# Antibody Fv variants against KhpA

The target is the bacterial RNA-binding protein KhpA.

Target sequence: MREFLEFVVRQLVDSPDEAIITEIPSGKTIIFRLQLRQSDIGRVIGRNGQTIQAIRALLSSSASRHGQRAALEIVE

Starting Fv, numbered sequentially along each chain: VH: EVQLVQSGAEVKKPGASVKVSCKASGYIFSDYVFHWVRQAPGQGLEWIGGIIAGMDVTFYRRKFQGRVTMTADTSTSTVYMELSSLRSEDTAVYYCARATLSNPPYRYWGQGTLVTVSS VL: DVQVTQSPSSLSASVGDRVTITCRSSESVDDPDRYLYLSWYLHKPGKAPQLLIYEISNRASGVPDRFSGSGSGTDFTLTISSLQPEDFATYYCQQSNISHATFGQGTKVEIK

The two are predicted to dock like this:
Amino acid sequence: MREFLEFVVRQLVDSPDEAIITEIPSGKTIIFRLQLRQSDIGRVIGRNGQTIQAIRALLSSSASRHGQRAALEIVE
Amino acid sequence: EVQLVQSGAEVKKPGASVKVSCKASGYIFSDYVFHWVRQAPGQGLEWIGGIIAGMDVTFYRRKFQGRVTMTADTSTSTVYMELSSLRSEDTAVYYCARATLSNPPYRYWGQGTLVTVSS
Amino acid sequence: DVQVTQSPSSLSASVGDRVTITCRSSESVDDPDRYLYLSWYLHKPGKAPQLLIYEISNRASGVPDRFSGSGSGTDFTLTISSLQPEDFATYYCQQSNISHATFGQGTKVEIK
């Protein structure tokens, strides 16, 4: 899950070296914290939220195969 | 007809936490985005963060990261903002507002919740 | 970081006057990768903020014709063509996307 998220985010942003992805376990939920430059957040979100919805859907699918939930926390 | 009804005023001591609720009329759809905005006395509007309801996706202004948690309970049509480690500077009226993924303007606002942080 | 600056910070005007408030953002709404929106809000003491103008120039439902918005890129204007007594309020421009918002510092309009 983390490697997938890291790869996708780094392809979407202009400043991949400033993109920090942290995995925070919380019971059955894994929180993925994305710390991005403010100017890069829109690139991860996409038009009408289309990109973030796709990312969340894939993470959620992967997590549920292992009885888990994935949550995203985006910090500027 | 969209209504957002917030919980009542709170008085807190420094170091405590506060949890403000925002109950929406009707069903909360997964494309709803709820935002929290505050106004301290004599100050302008300040965006705190938001949550895409039903998706476990949150956004926090860095200033509040580590002190704020936003959650949604779609079964009760209610969203929450919890702010911890309160300081006197956190005294403000806190508003919830609703947008959608395709319609970002904040068209609907709650009535506001006064949070007072004092000794 | 997006910075949004309004001018003036306050003004006094008479009923019937034309009022103009300007807003400048550090980021252009024309950047296709950022999906940025420019809106105007009205805020009266004791009331919730109210959306006036969305997407630079569109009036929200129920907003009188005397309110208009214009601009492009980084420079925007809210105009009140004929100020009314109920227009005493603080006005905020906001640049936002789905997941972030920056409000200007506000413009307080006082009616003489």

All structures and binding outcomes here come from computation, and none is measured.

## 1. H:Leu101Tyr

The predicted effect of H:Leu101Tyr is to weaken binding relative to the starting design. The mutation sits in CDR-H3 (H: and L: mark the binder's heavy and light chains, and target residues carry no prefix).

It replaces a branched aliphatic side chain with a larger aromatic one bearing a hydroxyl. Neither design can be placed reliably on KhpA, so there are no contacts to explain the loss. The starting design remains the running best.

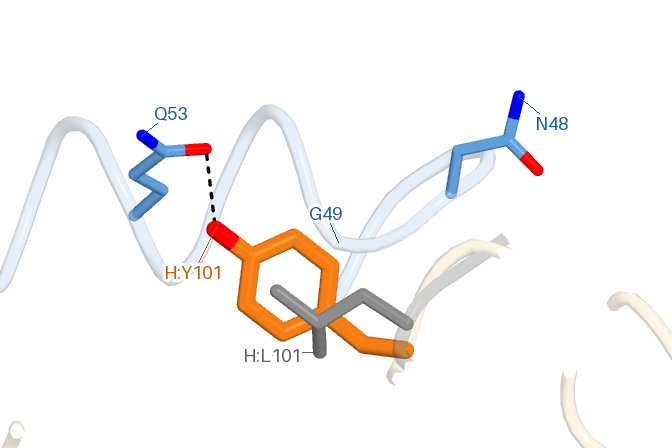
H:Leu101Tyr, with the old side chain in gray, the new one in orange, and target residues Asn48, Gly49 and Gln53 in blue. Here and below, any dashes link polar atoms that lie close in one sampled model; the text counts only contacts that most of the models share.

## 2. H:Met55Gln

Prediction // H:Met55Gln // probably a neutral change.

This CDR-H2 mutation trades a thioether for a polar amide of similar length. In the candidate, the backbone of H:Gln55 hydrogen-bonds to Arg56 on a target helix. The starting design has no dependable bound structure, so it is unclear whether that bond is new, and a backbone bond does not call for glutamine in particular. The mutation is not kept.

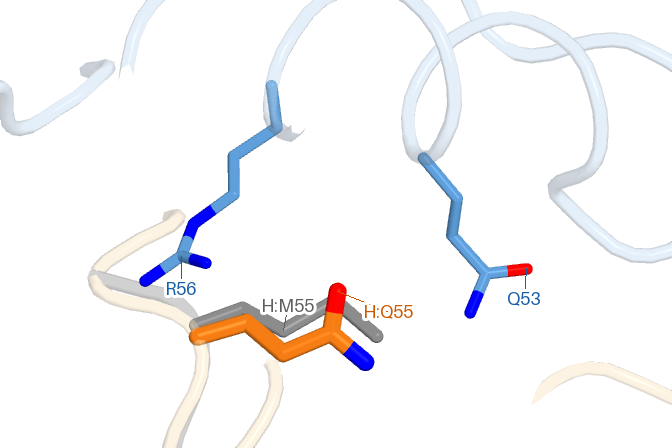
H:Met55Gln beside target residues Gln53 and Arg56.

## 3. H:Phe59Tyr

In the presence of H:Phe59Tyr, modelled binding to the target appears diminished.

The mutation adds one hydroxyl to the tip of a CDR-H2 ring. Such a group can be costly if it is buried without a hydrogen-bond partner, but the placement of both designs is too uncertain to show whether that happens here. H:Phe59 stays.

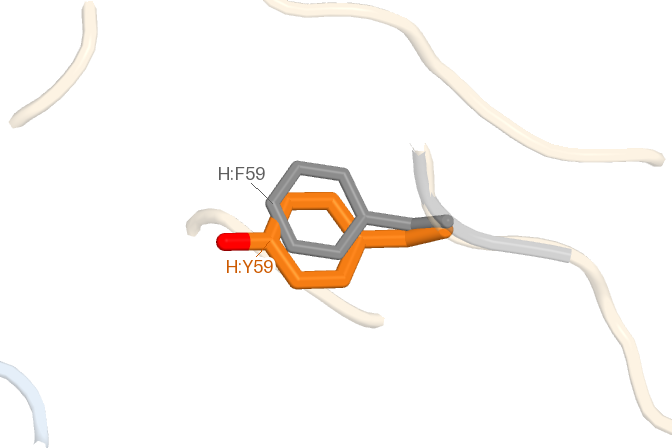
H:Phe59Tyr, with the old binder overlaid on the new pose and no target residue near enough to draw.

## 4. H:Phe59Asp

Against the running best, H:Phe59Asp likely loses on predicted binding.

The same CDR-H2 position now exchanges its ring for a short, negatively charged side chain. Again, neither design yields contacts that can be trusted. Taken with the tyrosine result, the loss suggests a preference for a fully nonpolar side chain here. The starting design is still the running best.

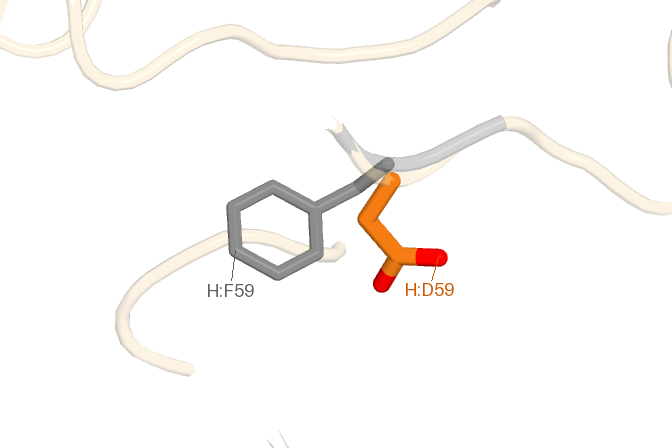
H:Phe59Asp, with the old binder superimposed on the new pose and no target residue within drawing range.

## 5. H:Val57Ile

The binder bearing H:Val57Ile is predicted to outperform the running best.

Isoleucine keeps valine's branched, nonpolar character and adds one carbon. Whereas the valine design has no well-defined position on KhpA, this candidate does. H:Ile57, in CDR-H2, rests against helix residues Ile52 and Arg56 and strand residue Leu72.

The longer side chain plausibly fills the space between helix and strand more completely, which could help seat the loop. The mutation is carried forward in the new running best.

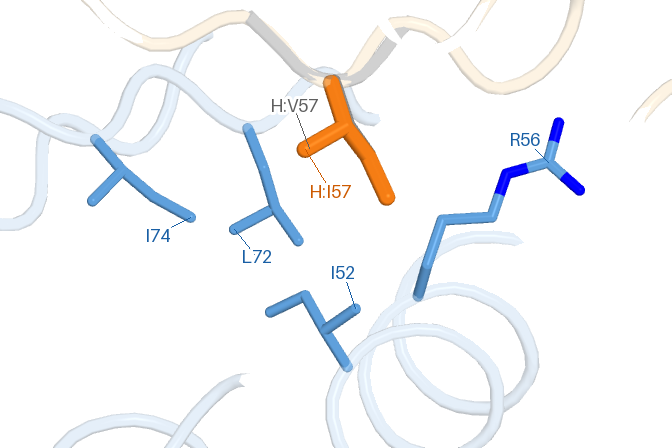
H:Val57Ile among target residues Ile52, Arg56, Leu72 and Ile74.

## 6. H:Phe59Arg

The H:Phe59Arg candidate is compared with the running best, and its computed binding is judged far worse.

In the running best, H:Phe59 lies against Ile45 and Ile74, a hydrophobic patch shared by a helix and a strand. With arginine in its place, the binder no longer has a reliable placement.

A charged guanidinium group is likely a poor fit beside these isoleucines. The same inference covers tyrosine and aspartate, since each replacement brings a polar group to a nonpolar surface. H:Phe59 is retained.

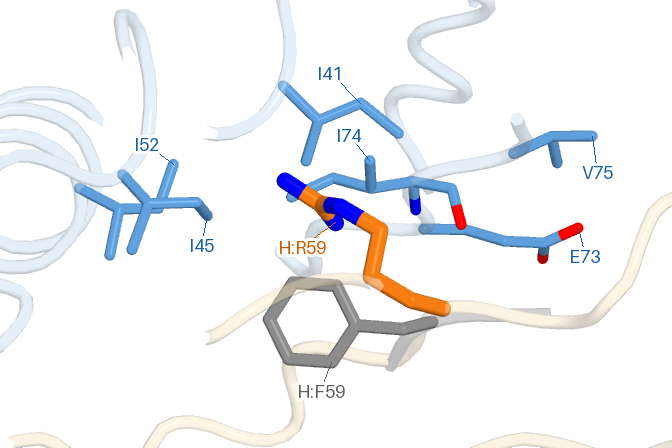
H:Phe59Arg overlaid on the earlier design's pose, with target residues Ile41, Ile45, Ile52, Glu73, Ile74 and Val75.

## 7. L:Ser99Gly

What L:Ser99Gly does to predicted binding is strengthen it greatly.

L:Ser99, in CDR-L3, sits against Ile45. Glycine has no side chain and only grazes Ile41, Ile45 and Glu76. Elsewhere, H:Trp47 comes into contact with Glu76.

The gain is hard to attribute to packing by residue 99 itself. Glycine may relieve crowding against the target helix, or allow a backbone conformation that is difficult for other residues. This candidate becomes the running best.

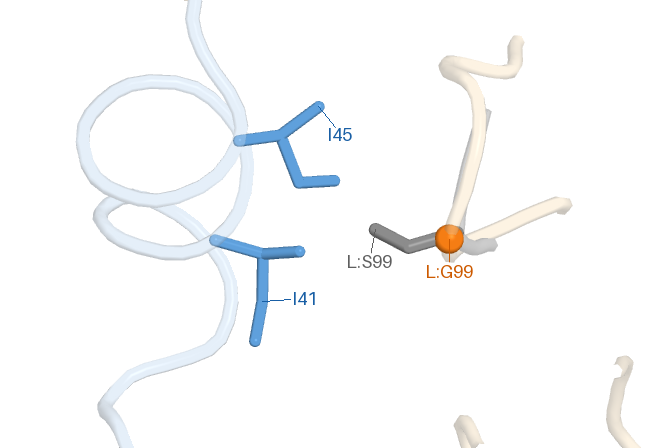
L:Ser99Gly next to target residues Ile41 and Ile45.

## 8. H:Met55Leu

Prediction // H:Met55Leu // probably no real change in binding.

Leucine reproduces what methionine does at this CDR-H2 position: it leans on Gln53 and Arg56 and hydrogen-bonds to Arg56 through its backbone. A salt bridge also appears between H:Arg61 and Glu76, without a discernible benefit. Either nonpolar side chain seems adequate, and the running best keeps H:Met55.

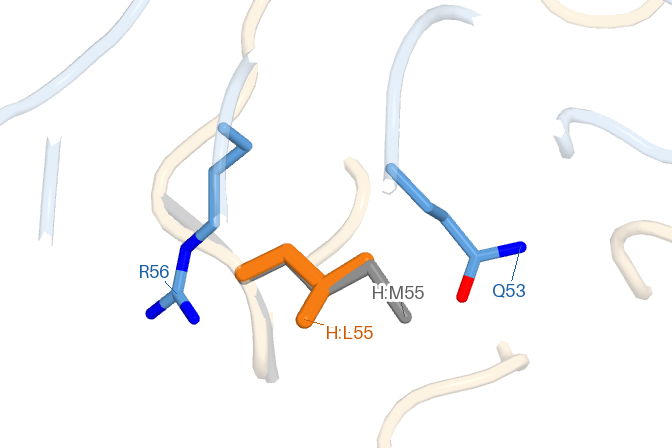
H:Met55Leu with target residues Gln53 and Arg56.

## 9. H:Asp56Glu

With H:Asp56Glu present, computed binding appears essentially unaffected.

H:Asp56, in CDR-H2, forms a salt bridge with Arg69, contacts Ala71 and pairs backbone to backbone with Leu72. Glutamate preserves all of this, and its longer side chain adds a salt bridge to Arg56. The bridge from H:Arg61 to Glu76 shows up here too.

Extra ion pairs need not help, and the costs of shedding water and ordering a longer side chain may cancel their attraction. The mutation is not carried forward.

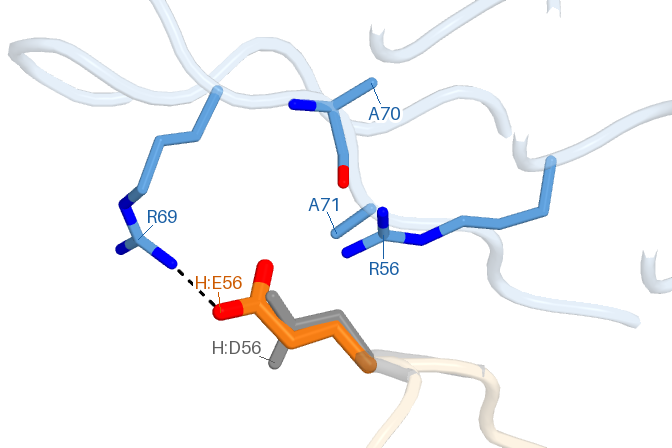
H:Asp56Glu near target residues Arg56, Arg69, Ala70 and Ala71.

## 10. L:His100Ser

Against the running best, L:His100Ser likely wins on modelled binding.

L:His100, in CDR-L3, presses against Gln38 and Glu76 and hydrogen-bonds to Glu76. The smaller serine hydrogen-bonds to both. Beyond this position, L:Thr102 gains a hydrogen bond to Gln38 and H:Arg61 forms its salt bridge with Glu76, while H:Trp47 loses contact with Glu76 and H:Leu101 with Gln53.

A compact hydroxyl probably suits this polar site better than a bulky ring. The new bonds to Gln38 are a likelier explanation than the H:Arg61 bridge, which also accompanies the neutral candidates 8 and 9. L:Ser100 joins the running best.

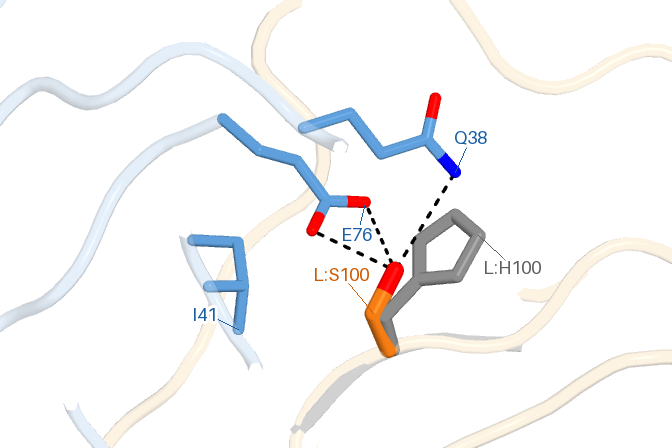
L:His100Ser with target residues Gln38, Ile41 and Glu76.

## 11. H:Met55Leu

The binder bearing H:Met55Leu, now alongside L:Ser100, is expected to perform like the running best.

Leucine retains the contact with Gln53 and the backbone hydrogen bond to Arg56, but gives up methionine's packing against Arg56. That packing appears dispensable. With glutamine also neutral earlier, side-chain identity seems to matter little among the residues tried here. H:Met55 stays.

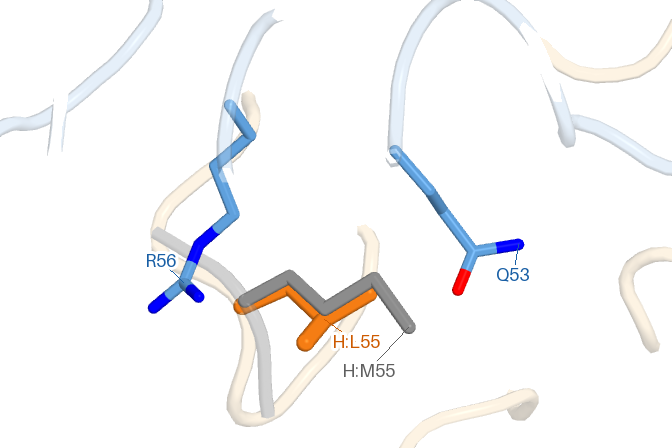
H:Met55Leu alongside target residues Gln53 and Arg56.

## 12. L:Tyr35Phe

Set beside the running best, the L:Tyr35Phe candidate is judged about equivalent in predicted binding.

L:Tyr35, in CDR-L1, lies against Gly46 and Arg47 in a target loop, and phenylalanine does the same. The ring presumably supplies the useful surface, with little contribution from the hydroxyl. The running best keeps tyrosine.

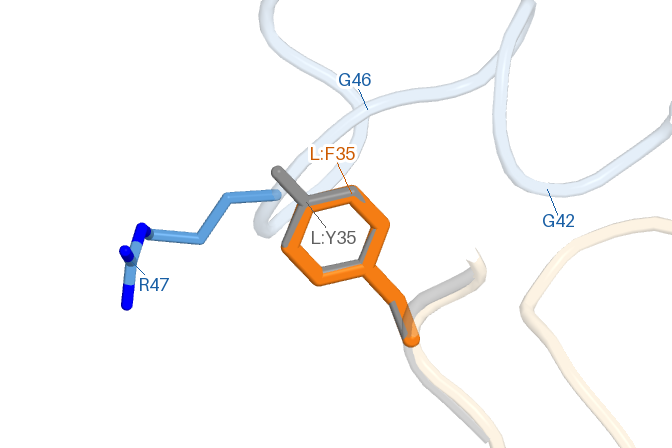
L:Tyr35Phe beside target residues Gly42, Gly46 and Arg47.

## 13. L:Gly99Ser

The computed effect of L:Gly99Ser is to weaken binding sharply.

Restoring serine in CDR-L3 replaces glycine's glancing contacts with Ile41, Ile45 and Glu76 by direct packing against Ile45. H:Trp47 also regains its contact with Glu76.

That tryptophan contact accompanies a large gain in candidate 7 and a large loss here, so it is unlikely to drive either. The preference for glycine holds with either histidine or serine at L:100, and L:Gly99 is retained.

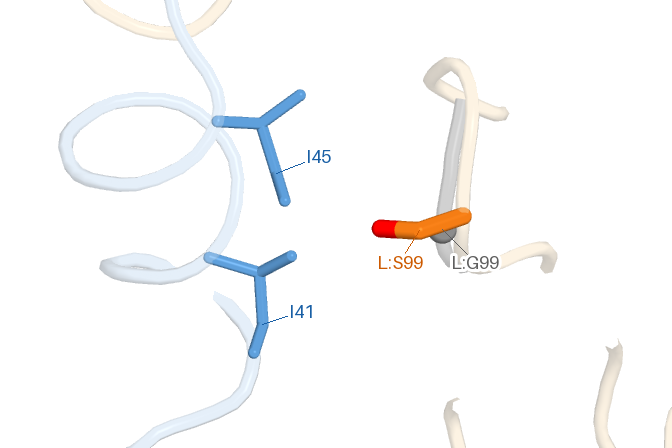
L:Gly99Ser next to target residues Ile41 and Ile45.

## 14. L:Gly99Tyr

Prediction // L:Gly99Tyr // probably a far worse binder.

Where glycine only brushes the target, tyrosine lies across Ile41, Gly42 and Ile45 and hydrogen-bonds to the Gly42 backbone. Other contacts shift as well. L:Tyr35 now touches Gly42, L:Ser100 rests against Glu76, and L:Asp1 makes a backbone hydrogen bond to Gln38. Meanwhile, L:Val2 loses both its backbone bond and its packing with Gln38, and H:Arg62 stops packing against Glu76.

The ring appears to win its contacts at the expense of the surrounding fit. Since small serine and large tyrosine both fare badly, the position probably needs glycine's minimal size or backbone freedom. The running best is unchanged.

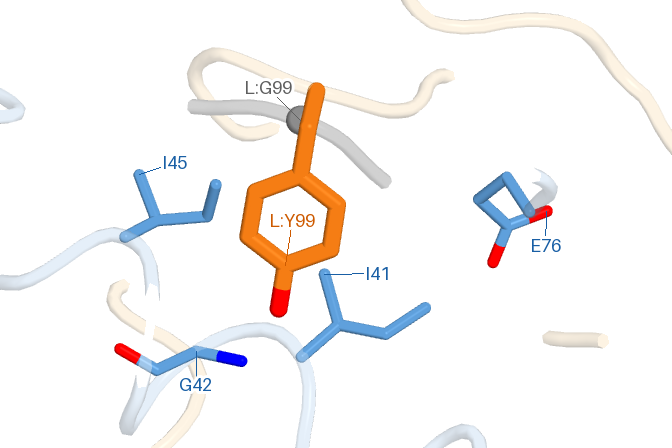
L:Gly99Tyr among target residues Ile41, Gly42, Ile45 and Glu76.

## 15. H:Arg107Gly

In the presence of H:Arg107Gly, predicted binding appears enhanced.

Neither arginine nor glycine at this CDR-H3 position makes a persistent contact with KhpA, so the contacts do not explain the gain. A change in loop conformation or the removal of a positive charge could act indirectly, though both are conjecture. The mutation is carried forward.

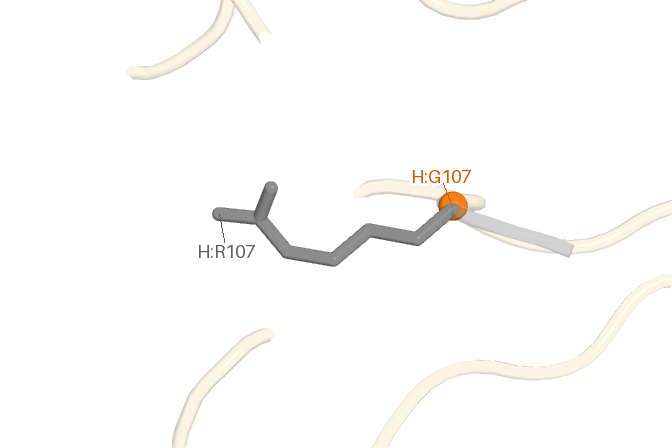
H:Arg107Gly, with no target residue close enough to be shown.

## The overall best and what KhpA favors

Candidate 15 is the overall best, combining H:Val57Ile, H:Arg107Gly, L:Ser99Gly and L:His100Ser. Its predicted binding is far better than that of the starting design, and its interface is modelled with confidence.

Final sequence: VH: EVQLVQSGAEVKKPGASVKVSCKASGYIFSDYVFHWVRQAPGQGLEWIGGIIAGMDITFYRRKFQGRVTMTADTSTSTVYMELSSLRSEDTAVYYCARATLSNPPYGYWGQGTLVTVSS VL: DVQVTQSPSSLSASVGDRVTITCRSSESVDDPDRYLYLSWYLHKPGKAPQLLIYEISNRASGVPDRFSGSGSGTDFTLTISSLQPEDFATYYCQQSNIGSATFGQGTKVEIK

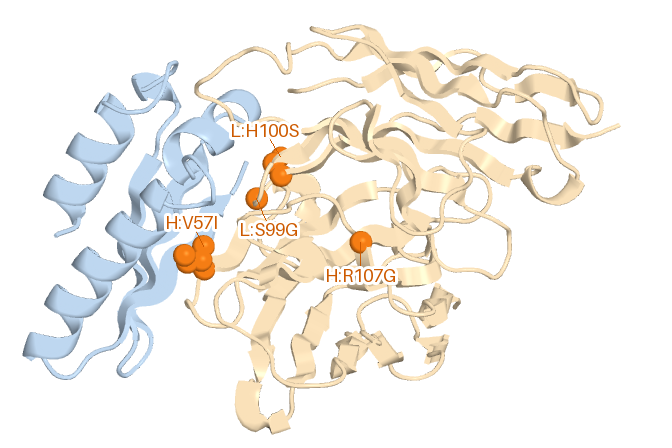
The whole final complex, with the target in pale blue, the binder in pale orange and the side chains that differ from the start as orange spheres.

The predictions favor a heavy chain that pairs with the target's strand and covers the hydrophobic surface beside it. H:Asp56, H:Thr58 and H:Tyr60 make backbone hydrogen bonds along Leu72, Ile74 and Glu76. Isoleucine is preferred to valine at H:57, against Ile52 and Arg56, and phenylalanine is preferred at H:59, against Ile45 and Ile74. Either acidic residue serves at H:56, opposite Arg69. Framework residues H:Arg61 and H:Arg62 engage Glu76, though no candidate varies them.

On the light chain, the predictions favor small residues in CDR-L3: glycine at L:99, next to Ile41 and Ile45, and serine at L:100, bonding to Gln38 and Glu76. Either tyrosine or phenylalanine suits L:35. Salt bridges from L:Asp31 and L:Asp33 to Arg43, and the contacts of L:Ile98 with Ile45 and Asn48, extend the interface but are untested. Away from direct contact, glycine is favored over arginine at H:107.

The changes to avoid are polar or charged groups at H:59, a side chain at L:99 and, on the evidence of the starting design alone, tyrosine at H:101. Swapping H:Met55 for leucine or glutamine, or lengthening H:Asp56, brings no predicted gain. Overall, the predictions favor a close nonpolar fit in CDR-H2 and a compact CDR-L3 over simply adding contacts.